Designing a minibinder against phenol hydroxylase

We start with an 85-residue minibinder that lays its second helix, the following loop and a beta strand against phenol hydroxylase from Gammaproteobacteria. The structures and the changes in binding all come from a computer model that judges predicted interfaces, so nothing here is measured.

The target sequence: MMVNSNVESDEPIKQAHFVHVTGILKNKFVEFDYSIGTPTLYVELVLPFKQFRQFCIKHDVEELTTEQQHEVELDKLKWRHGQLD

The starting design: SEEERRMREQFRRAVAEVIRAARRAGASEAEIERLRRELAQLGPIFEPAAEAIEQVVRRRGEIPPPMMSLRLHGPNFEITVYLNQ

Predicted structure:
């Protein structure tokens, strides 16, 4: 058994998984933004409530801090013209 | 998985288009390199996203129709990847 309990002092590969709930659809589905390492680089996903809960447990997700939420919101404002026609 | 492979292929095509558009808009080589690095950070997201999509597809009748595309966001891009039906 290789117990590597103290090499966690900043492993560069392991990144945090973030979730930010953005809405509920049809009282059945959770809309959320999912990112790894960098909250401003994310994908939009939709899952039913139970599957969303399981997803969060499986990936040990974290909620965005207030600071991170603000950063993401600022990025979204930059993109309100991102539909460049 | 097959879904993951399909998403990565469509993502690769979308990335190529984003880079070509940035060059047409006059982006510098430094800006292109930064954009590539940001896009590459989305790579780890595709496996969890594919798993989520596969779980929801298996529960037919509970999936909202909008899950036919992935919307990817970053500080310098916004991409829609369409999952072929």

Along the binder's helix, Gln41 and Leu42 rest on target Leu41, Ile45 lies against target Tyr34, Ile36 and Val43, and Glu51 forms a salt bridge with target Lys58. The binder's loop crosses target Phe29 and Val46. Its first strand then pairs with a target strand, binder Arg71 and His73 making backbone hydrogen bonds to target Glu44 and Tyr42. Each variant is compared with the parent sequence, the best design up to that point.

We begin with L72A and H73Q, and computed binding goes down. In the parent, binder Leu72 packs against target Val43, while His73 lies against target Tyr42 and Glu44 and hydrogen bonds to both. The variant has no reliable pose. A shortened side chain and a missing ring could each weaken the strand pairing, and we keep neither.

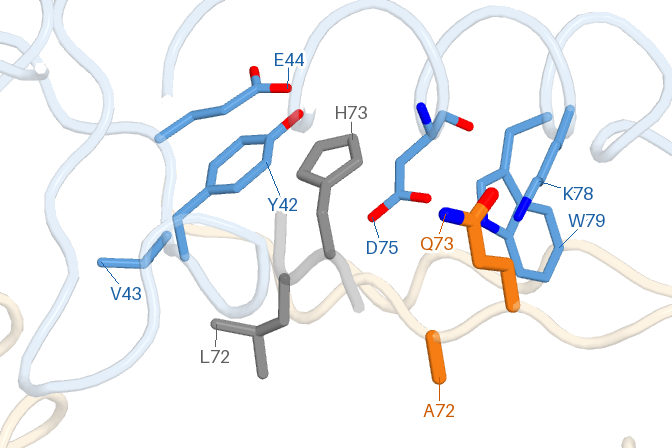
L72A and H73Q, laid onto the earlier pose near target Tyr42, Val43 and Glu44, with old side chains gray, new ones orange and target residues blue. In every panel, a dashed line is a polar contact in that particular model; only those that persist from model to model count as bonds in the text.

With R59L, predicted affinity rises. Binder Arg59, in the second helix, only grazes target Gln51, whereas leucine settles against both Gln51 and Pro48 of the target. A compact nonpolar side chain probably suits the proline ring better than a long, charged one. Elsewhere, binder Glu51 and His73 gain hydrogen bonds to target His59 and Tyr42, although Ala52 leaves target Phe55 and Glu78 nears the like charge of target Glu44. This becomes the parent sequence.

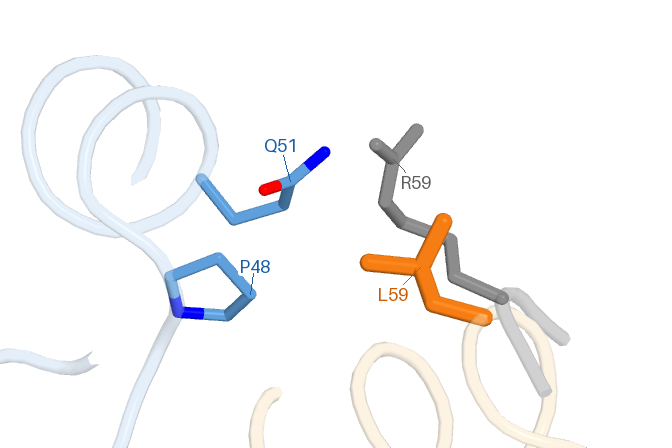
R59L beside target Pro48 and Gln51.

The replacement P75H is expected to hurt. Binder Pro75, in the turn after the first strand, touches target Leu41 and makes a backbone hydrogen bond to target Lys78. Histidine holds no lasting contact, and the pose shifts. Binder Glu62 finds target Lys28, but the backbone bond from Arg71 to target Glu44 goes, as does the packing of Leu72 on target Val43. Proline's rigidity may help position the strand, and it stays.

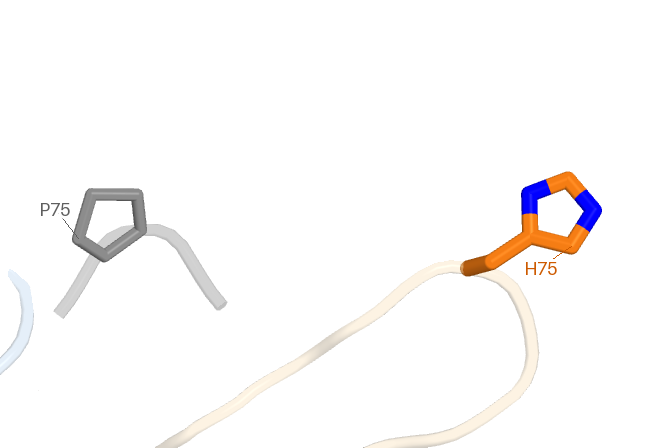
P75H, with the old binder laid onto the new pose and no target residue near enough to draw.

Next come L42W, P44I and H73K, and computed binding goes down sharply. The model cannot place this variant with confidence. Tryptophan may be too bulky where binder Leu42 meets target Leu41, and lysine may not reproduce the fit of His73 against target Tyr42 and Glu44. Binder Pro44 only brushes target Ile36. We cannot separate these effects, and all are dropped.

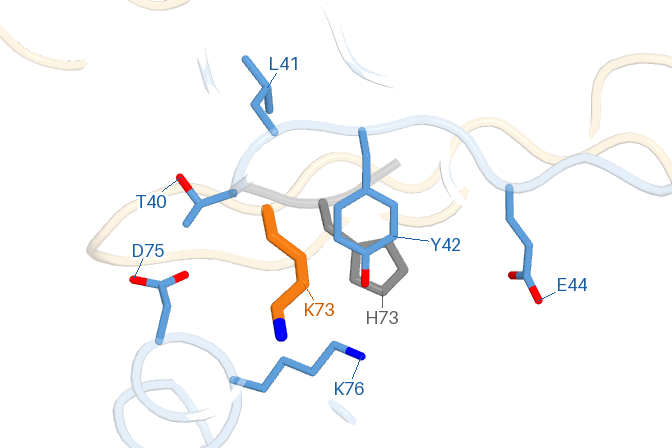
H73K among target Leu41, Tyr42 and Glu44.

L70H alone makes predicted affinity fall steeply. Binder Leu70, on the first strand, packs against target Val43, and with histidine no dependable pose remains. The likely reason is that a flat, polar ring fits poorly against a valine and has hydrogen-bonding needs that this patch cannot meet. Leucine stays.

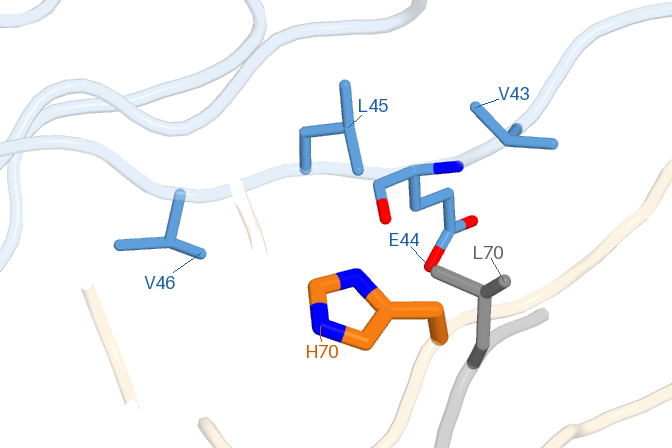
L70H facing target Val43, Glu44, Leu45 and Val46.

The pair A49L and F77Y is expected to hurt badly. Binder Ala49 lightly touches target Leu45, and Phe77 rests on target Leu41. The variant's placement is uncertain. Leucine could crowd the space between helix and target, or the added hydroxyl could be unwelcome beside a nonpolar residue. We keep the parent sequence.

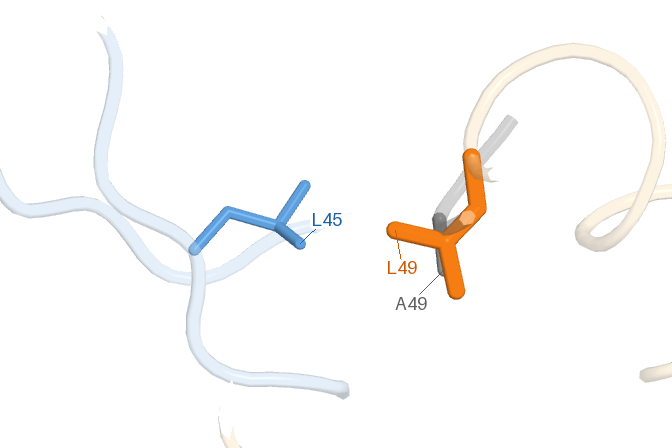
A49L next to target Leu45.

When we combine P44L and P64I, computed binding goes up a great deal. In this parent, binder Pro64 holds no steady contact, but isoleucine reaches from the loop onto the ring of target Phe29. Leu44 only skims target Gln15 and Ile36, though removing a proline may let the helix settle differently. Nearby, binder Glu38 now packs on target Leu41, and Gln41 hydrogen bonds to target Gln15 and the backbone of target Ile36. The hydrogen bonds gained with R59L disappear, as does a contact between binder Pro48 and target Phe55. The credit belongs to the pair, and both are carried forward.

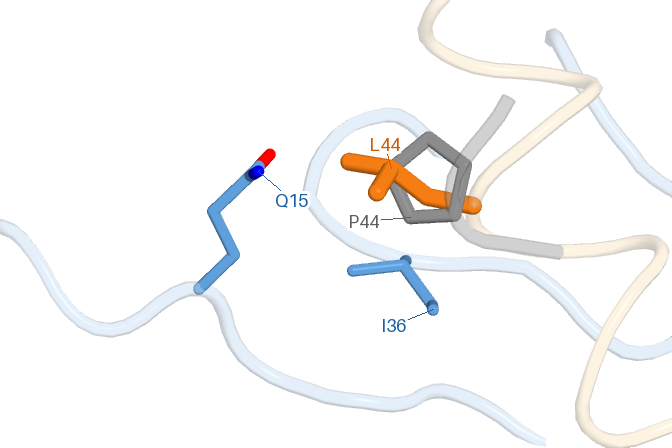
P44L near target Gln15 and Ile36.

R24A, R60G and T80V together are expected to help. Binder position 24, in the first helix, and position 80, in the second strand, make no steady contact before or after, and glycine gives up the packing of Arg60 on target Pro48. The gains appear further along the loop: binder Glu62 forms a salt bridge with target Lys28 and leans on target Phe29, while Ile64 reaches target Leu25. Glycine may let the loop bend into place, although it is not tested alone. All three enter the parent sequence.

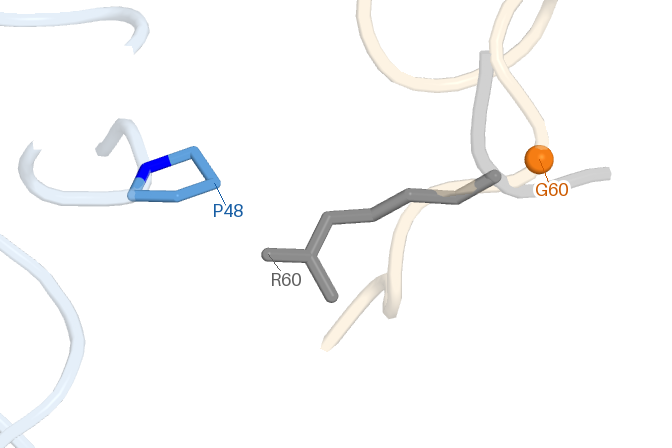
R60G beside target Pro48.

For A49S with G74P, predicted affinity falls a long way. Binder Ala49 now lies against target Val43 and Leu45, and Gly74 passes lightly by target Thr40 and Leu41. No convincing pose survives. Serine brings a hydroxyl into a nonpolar patch, and proline restricts the backbone just where the strand turns. Either could be responsible, and both are discarded.

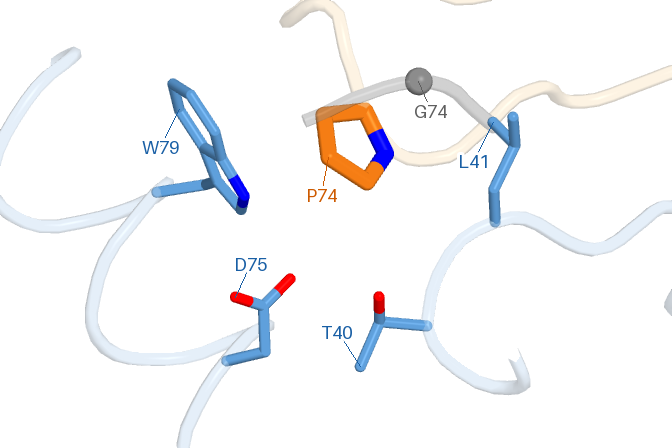
G74P near target Thr40, Leu41, Asp75 and Trp79.

Now take P48V, P66E and F77Y, which leave computed binding about where it was. Valine covers the same target residues as binder Pro48, namely Tyr34, Phe55 and His59. Glu66 rests on target Leu25 as proline does, and either ring at binder position 77 only grazes target Trp79. That tolerance of tyrosine points suspicion at A49L in the earlier pair, though the parent has since changed. With no gain, the parent sequence stands.

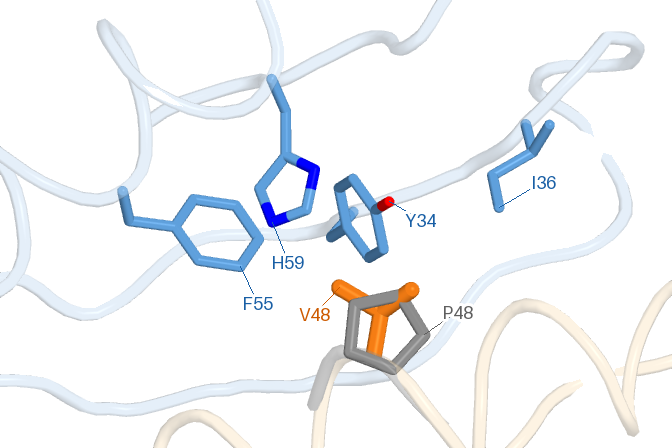
P48V against target Tyr34, Ile36, Phe55 and His59.

With E51D, E62Q and E78Y, computed binding goes down substantially. Binder Asp51 keeps the salt bridge to target Lys58, and Tyr78, on the second strand, still meets target Trp79. Neutral Gln62, however, loses the salt bridge to target Lys28 and barely reaches target Phe29, while Ile64 lets go of target Leu25 and Lys26. The loop appears to loosen, but we cannot pin that on one replacement. None is kept.

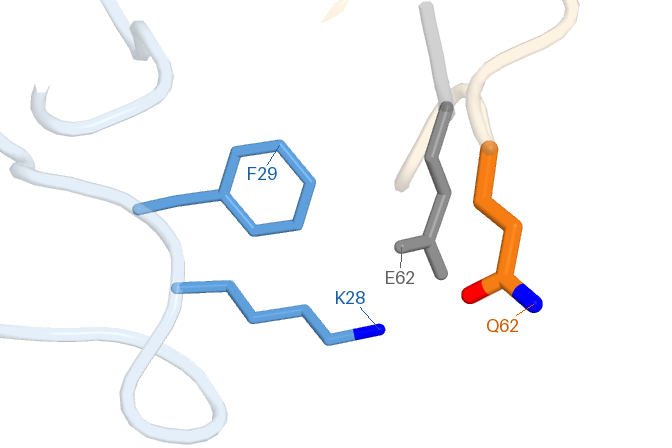
E62Q by target Lys28 and Phe29.

E51N, I53V and H73E are expected to hurt considerably. Binder Asn51 loses the salt bridge to target Lys58, and Val53 loses isoleucine's faint touch on target Val46 and Leu47. Glu73 leaves target Tyr42 and Glu44, backbone bond included, and only brushes target Lys76 and Trp79. The pose shifts, costing further helix and loop contacts. Repulsion from target Glu44 could contribute, though neutral and positive replacements of His73 also appear in losing variants. The parent sequence is unchanged.

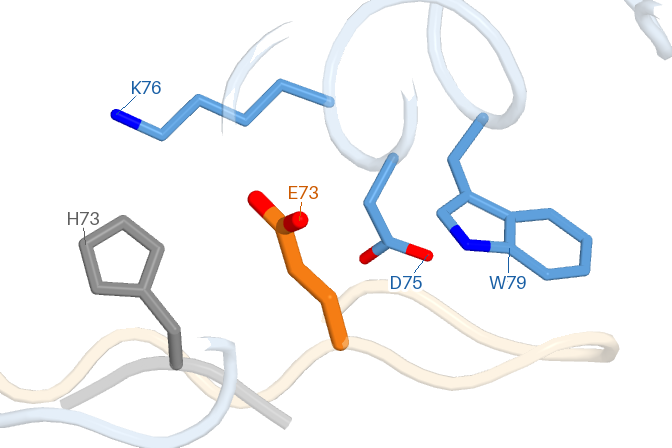
H73E near target Asp75, Lys76 and Trp79, with the old binder laid onto the new pose.

Predicted affinity falls heavily with L44I, E62I and E78L. The model finds no trustworthy arrangement for this variant. In the parent, binder Leu44 is barely in contact, Glu62 pairs with target Lys28, and Glu78 lies on target Trp79. Both acids become nonpolar, and the branched isoleucine at 44 is somewhat less suited to a helix. Any of these might matter, and we drop them all.

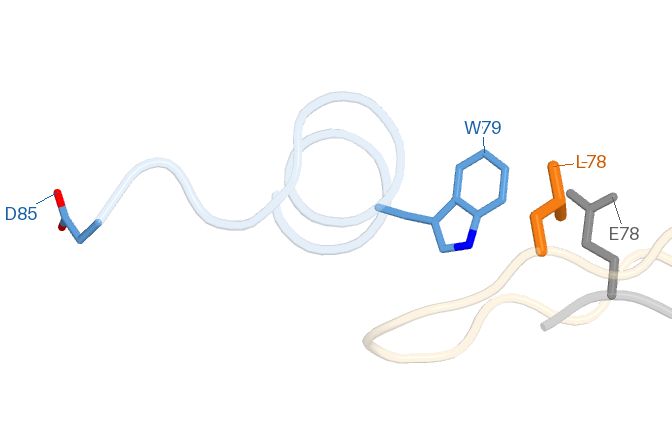
E78L beside target Trp79 and Asp85.

E4A, E33A and P48V make little difference to predicted affinity. Binder positions 4 and 33, in the first and second helices, have no steady target contact with either side chain. Val48 again takes over proline's place against target Tyr34, Phe55 and His59, suggesting that either compact nonpolar residue suits this aromatic patch. We stay with the parent sequence.

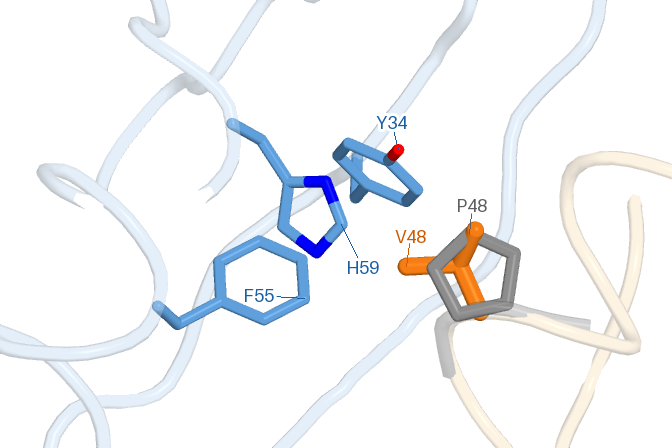
P48V with target Tyr34, Phe55 and His59.

Under E62Q, M67Y and E78D, computed binding goes down by a wide margin. Binder Gln62 still touches target Phe29 but lacks the salt bridge to target Lys28. Tyr67 loses methionine's packing on target Phe29 and Val46, perhaps because a rigid ring cannot follow the same path. Asp78 remains on target Trp79, which binder His73 now also touches. The loop's losses are a plausible cause, though not an isolated one, and nothing is retained.

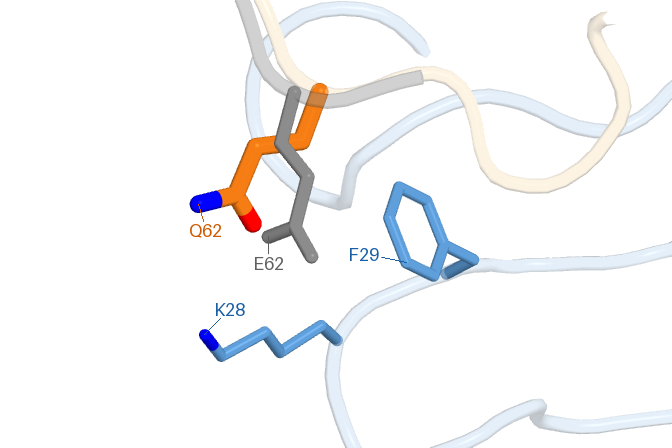
E62Q alongside target Lys28 and Phe29.

On its own, E78Y is expected to hurt greatly. Tyrosine packs on target Trp79 as binder Glu78 does, and Gly74 even gains a backbone hydrogen bond to that tryptophan. Farther off, binder Glu62 and Met67 both lose target Phe29. The local contacts do not explain the result. It does show that E78Y could account for the earlier loss with E51D and E62Q, and it makes the other replacements at 78 suspect too. Glutamate stays.

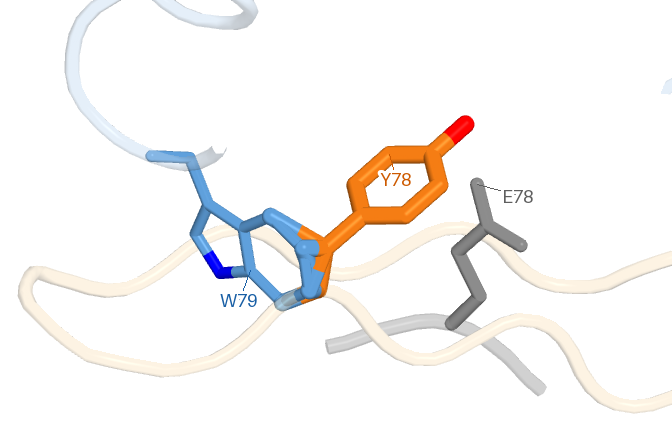
E78Y at target Trp79, with the old binder laid onto the new pose.

With E38F, predicted affinity falls dramatically. Binder Glu38, in the second helix, rests on target Leu41, and phenylalanine leaves the complex without a reliable pose. A nonpolar neighbour might seem to invite a ring, but this spot may need a slimmer side chain with a tip that can stay in water. We keep glutamate.

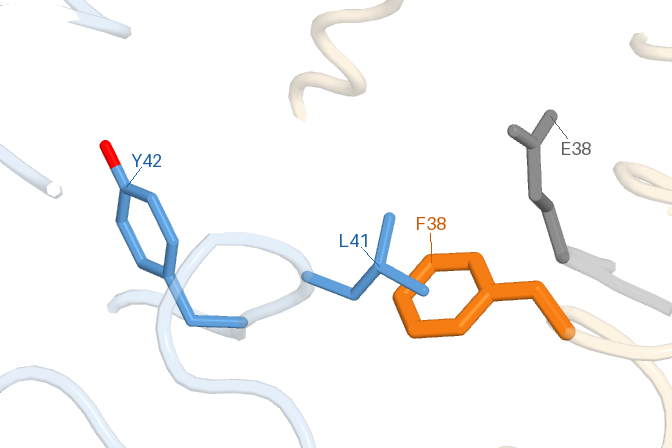
E38F, laid onto the earlier pose near target Leu41 and Tyr42.

R71T leaves computed binding essentially level. Threonine gives up the packing of binder Arg71 against target Glu44 but preserves the backbone hydrogen bond, and binder Pro75 gains a backbone bond to target Trp79. This suggests that the main chain does the important work at 71. The parent sequence keeps its arginine.

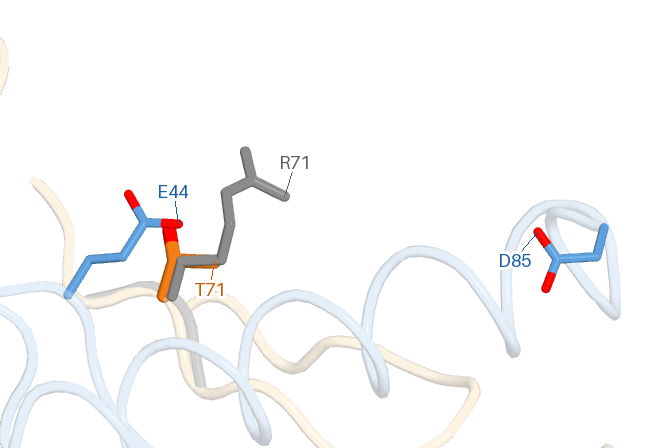
R71T near target Glu44 and Asp85.

The best design overall carries R24A, P44L, R59L, R60G, P64I and T80V. Its modelled interface is confident, and its predicted affinity is far above that of the start.

The final sequence: SEEERRMREQFRRAVAEVIRAARAAGASEAEIERLRRELAQLGLIFEPAAEAIEQVVRLGGEIIPPMMSLRLHGPNFEIVVYLNQ

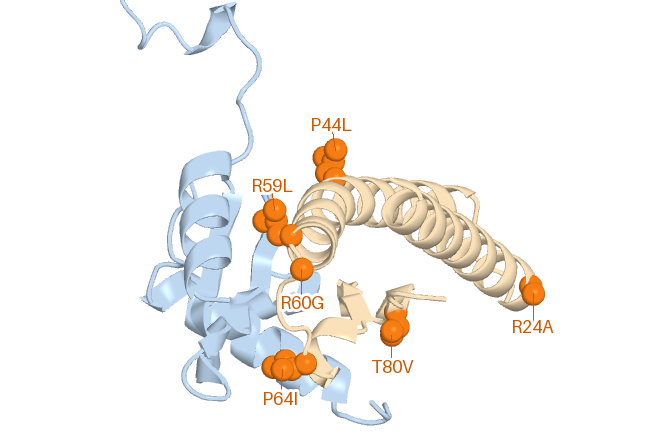
The whole final complex, with the target pale blue, the binder pale orange and side chains that differ from the start as orange spheres.

So what does this target want? The predictions favor a binder strand paired with target Tyr42 and Glu44, with leucines at 70 and 72 over target Val43, histidine at 73 and the Gly74 and Pro75 turn intact. Along the binder's helix, they favor Glu38, Gln41 and Leu42 around target Leu41, Ile45 across the neighbouring nonpolar surface, proline or valine at 48, a small alanine at 49, and an acid at 51 facing target Lys58. Leucine at 59 is favored over arginine, although its contacts are not among the firm ones in the final model. In the binder's loop, the favored arrangement has Glu62 opposite target Lys28, with nonpolar Ile64 and Met67 around target Phe29. Several of these preferences rest on combined replacements and remain tentative.

The clearest things to avoid, each tested alone, are histidine at binder position 70 or 75, phenylalanine at 38 and tyrosine in place of Glu78. The predictions leave more freedom at binder positions 4, 33, 66 and 71, provided the strand keeps its backbone pairing with the target.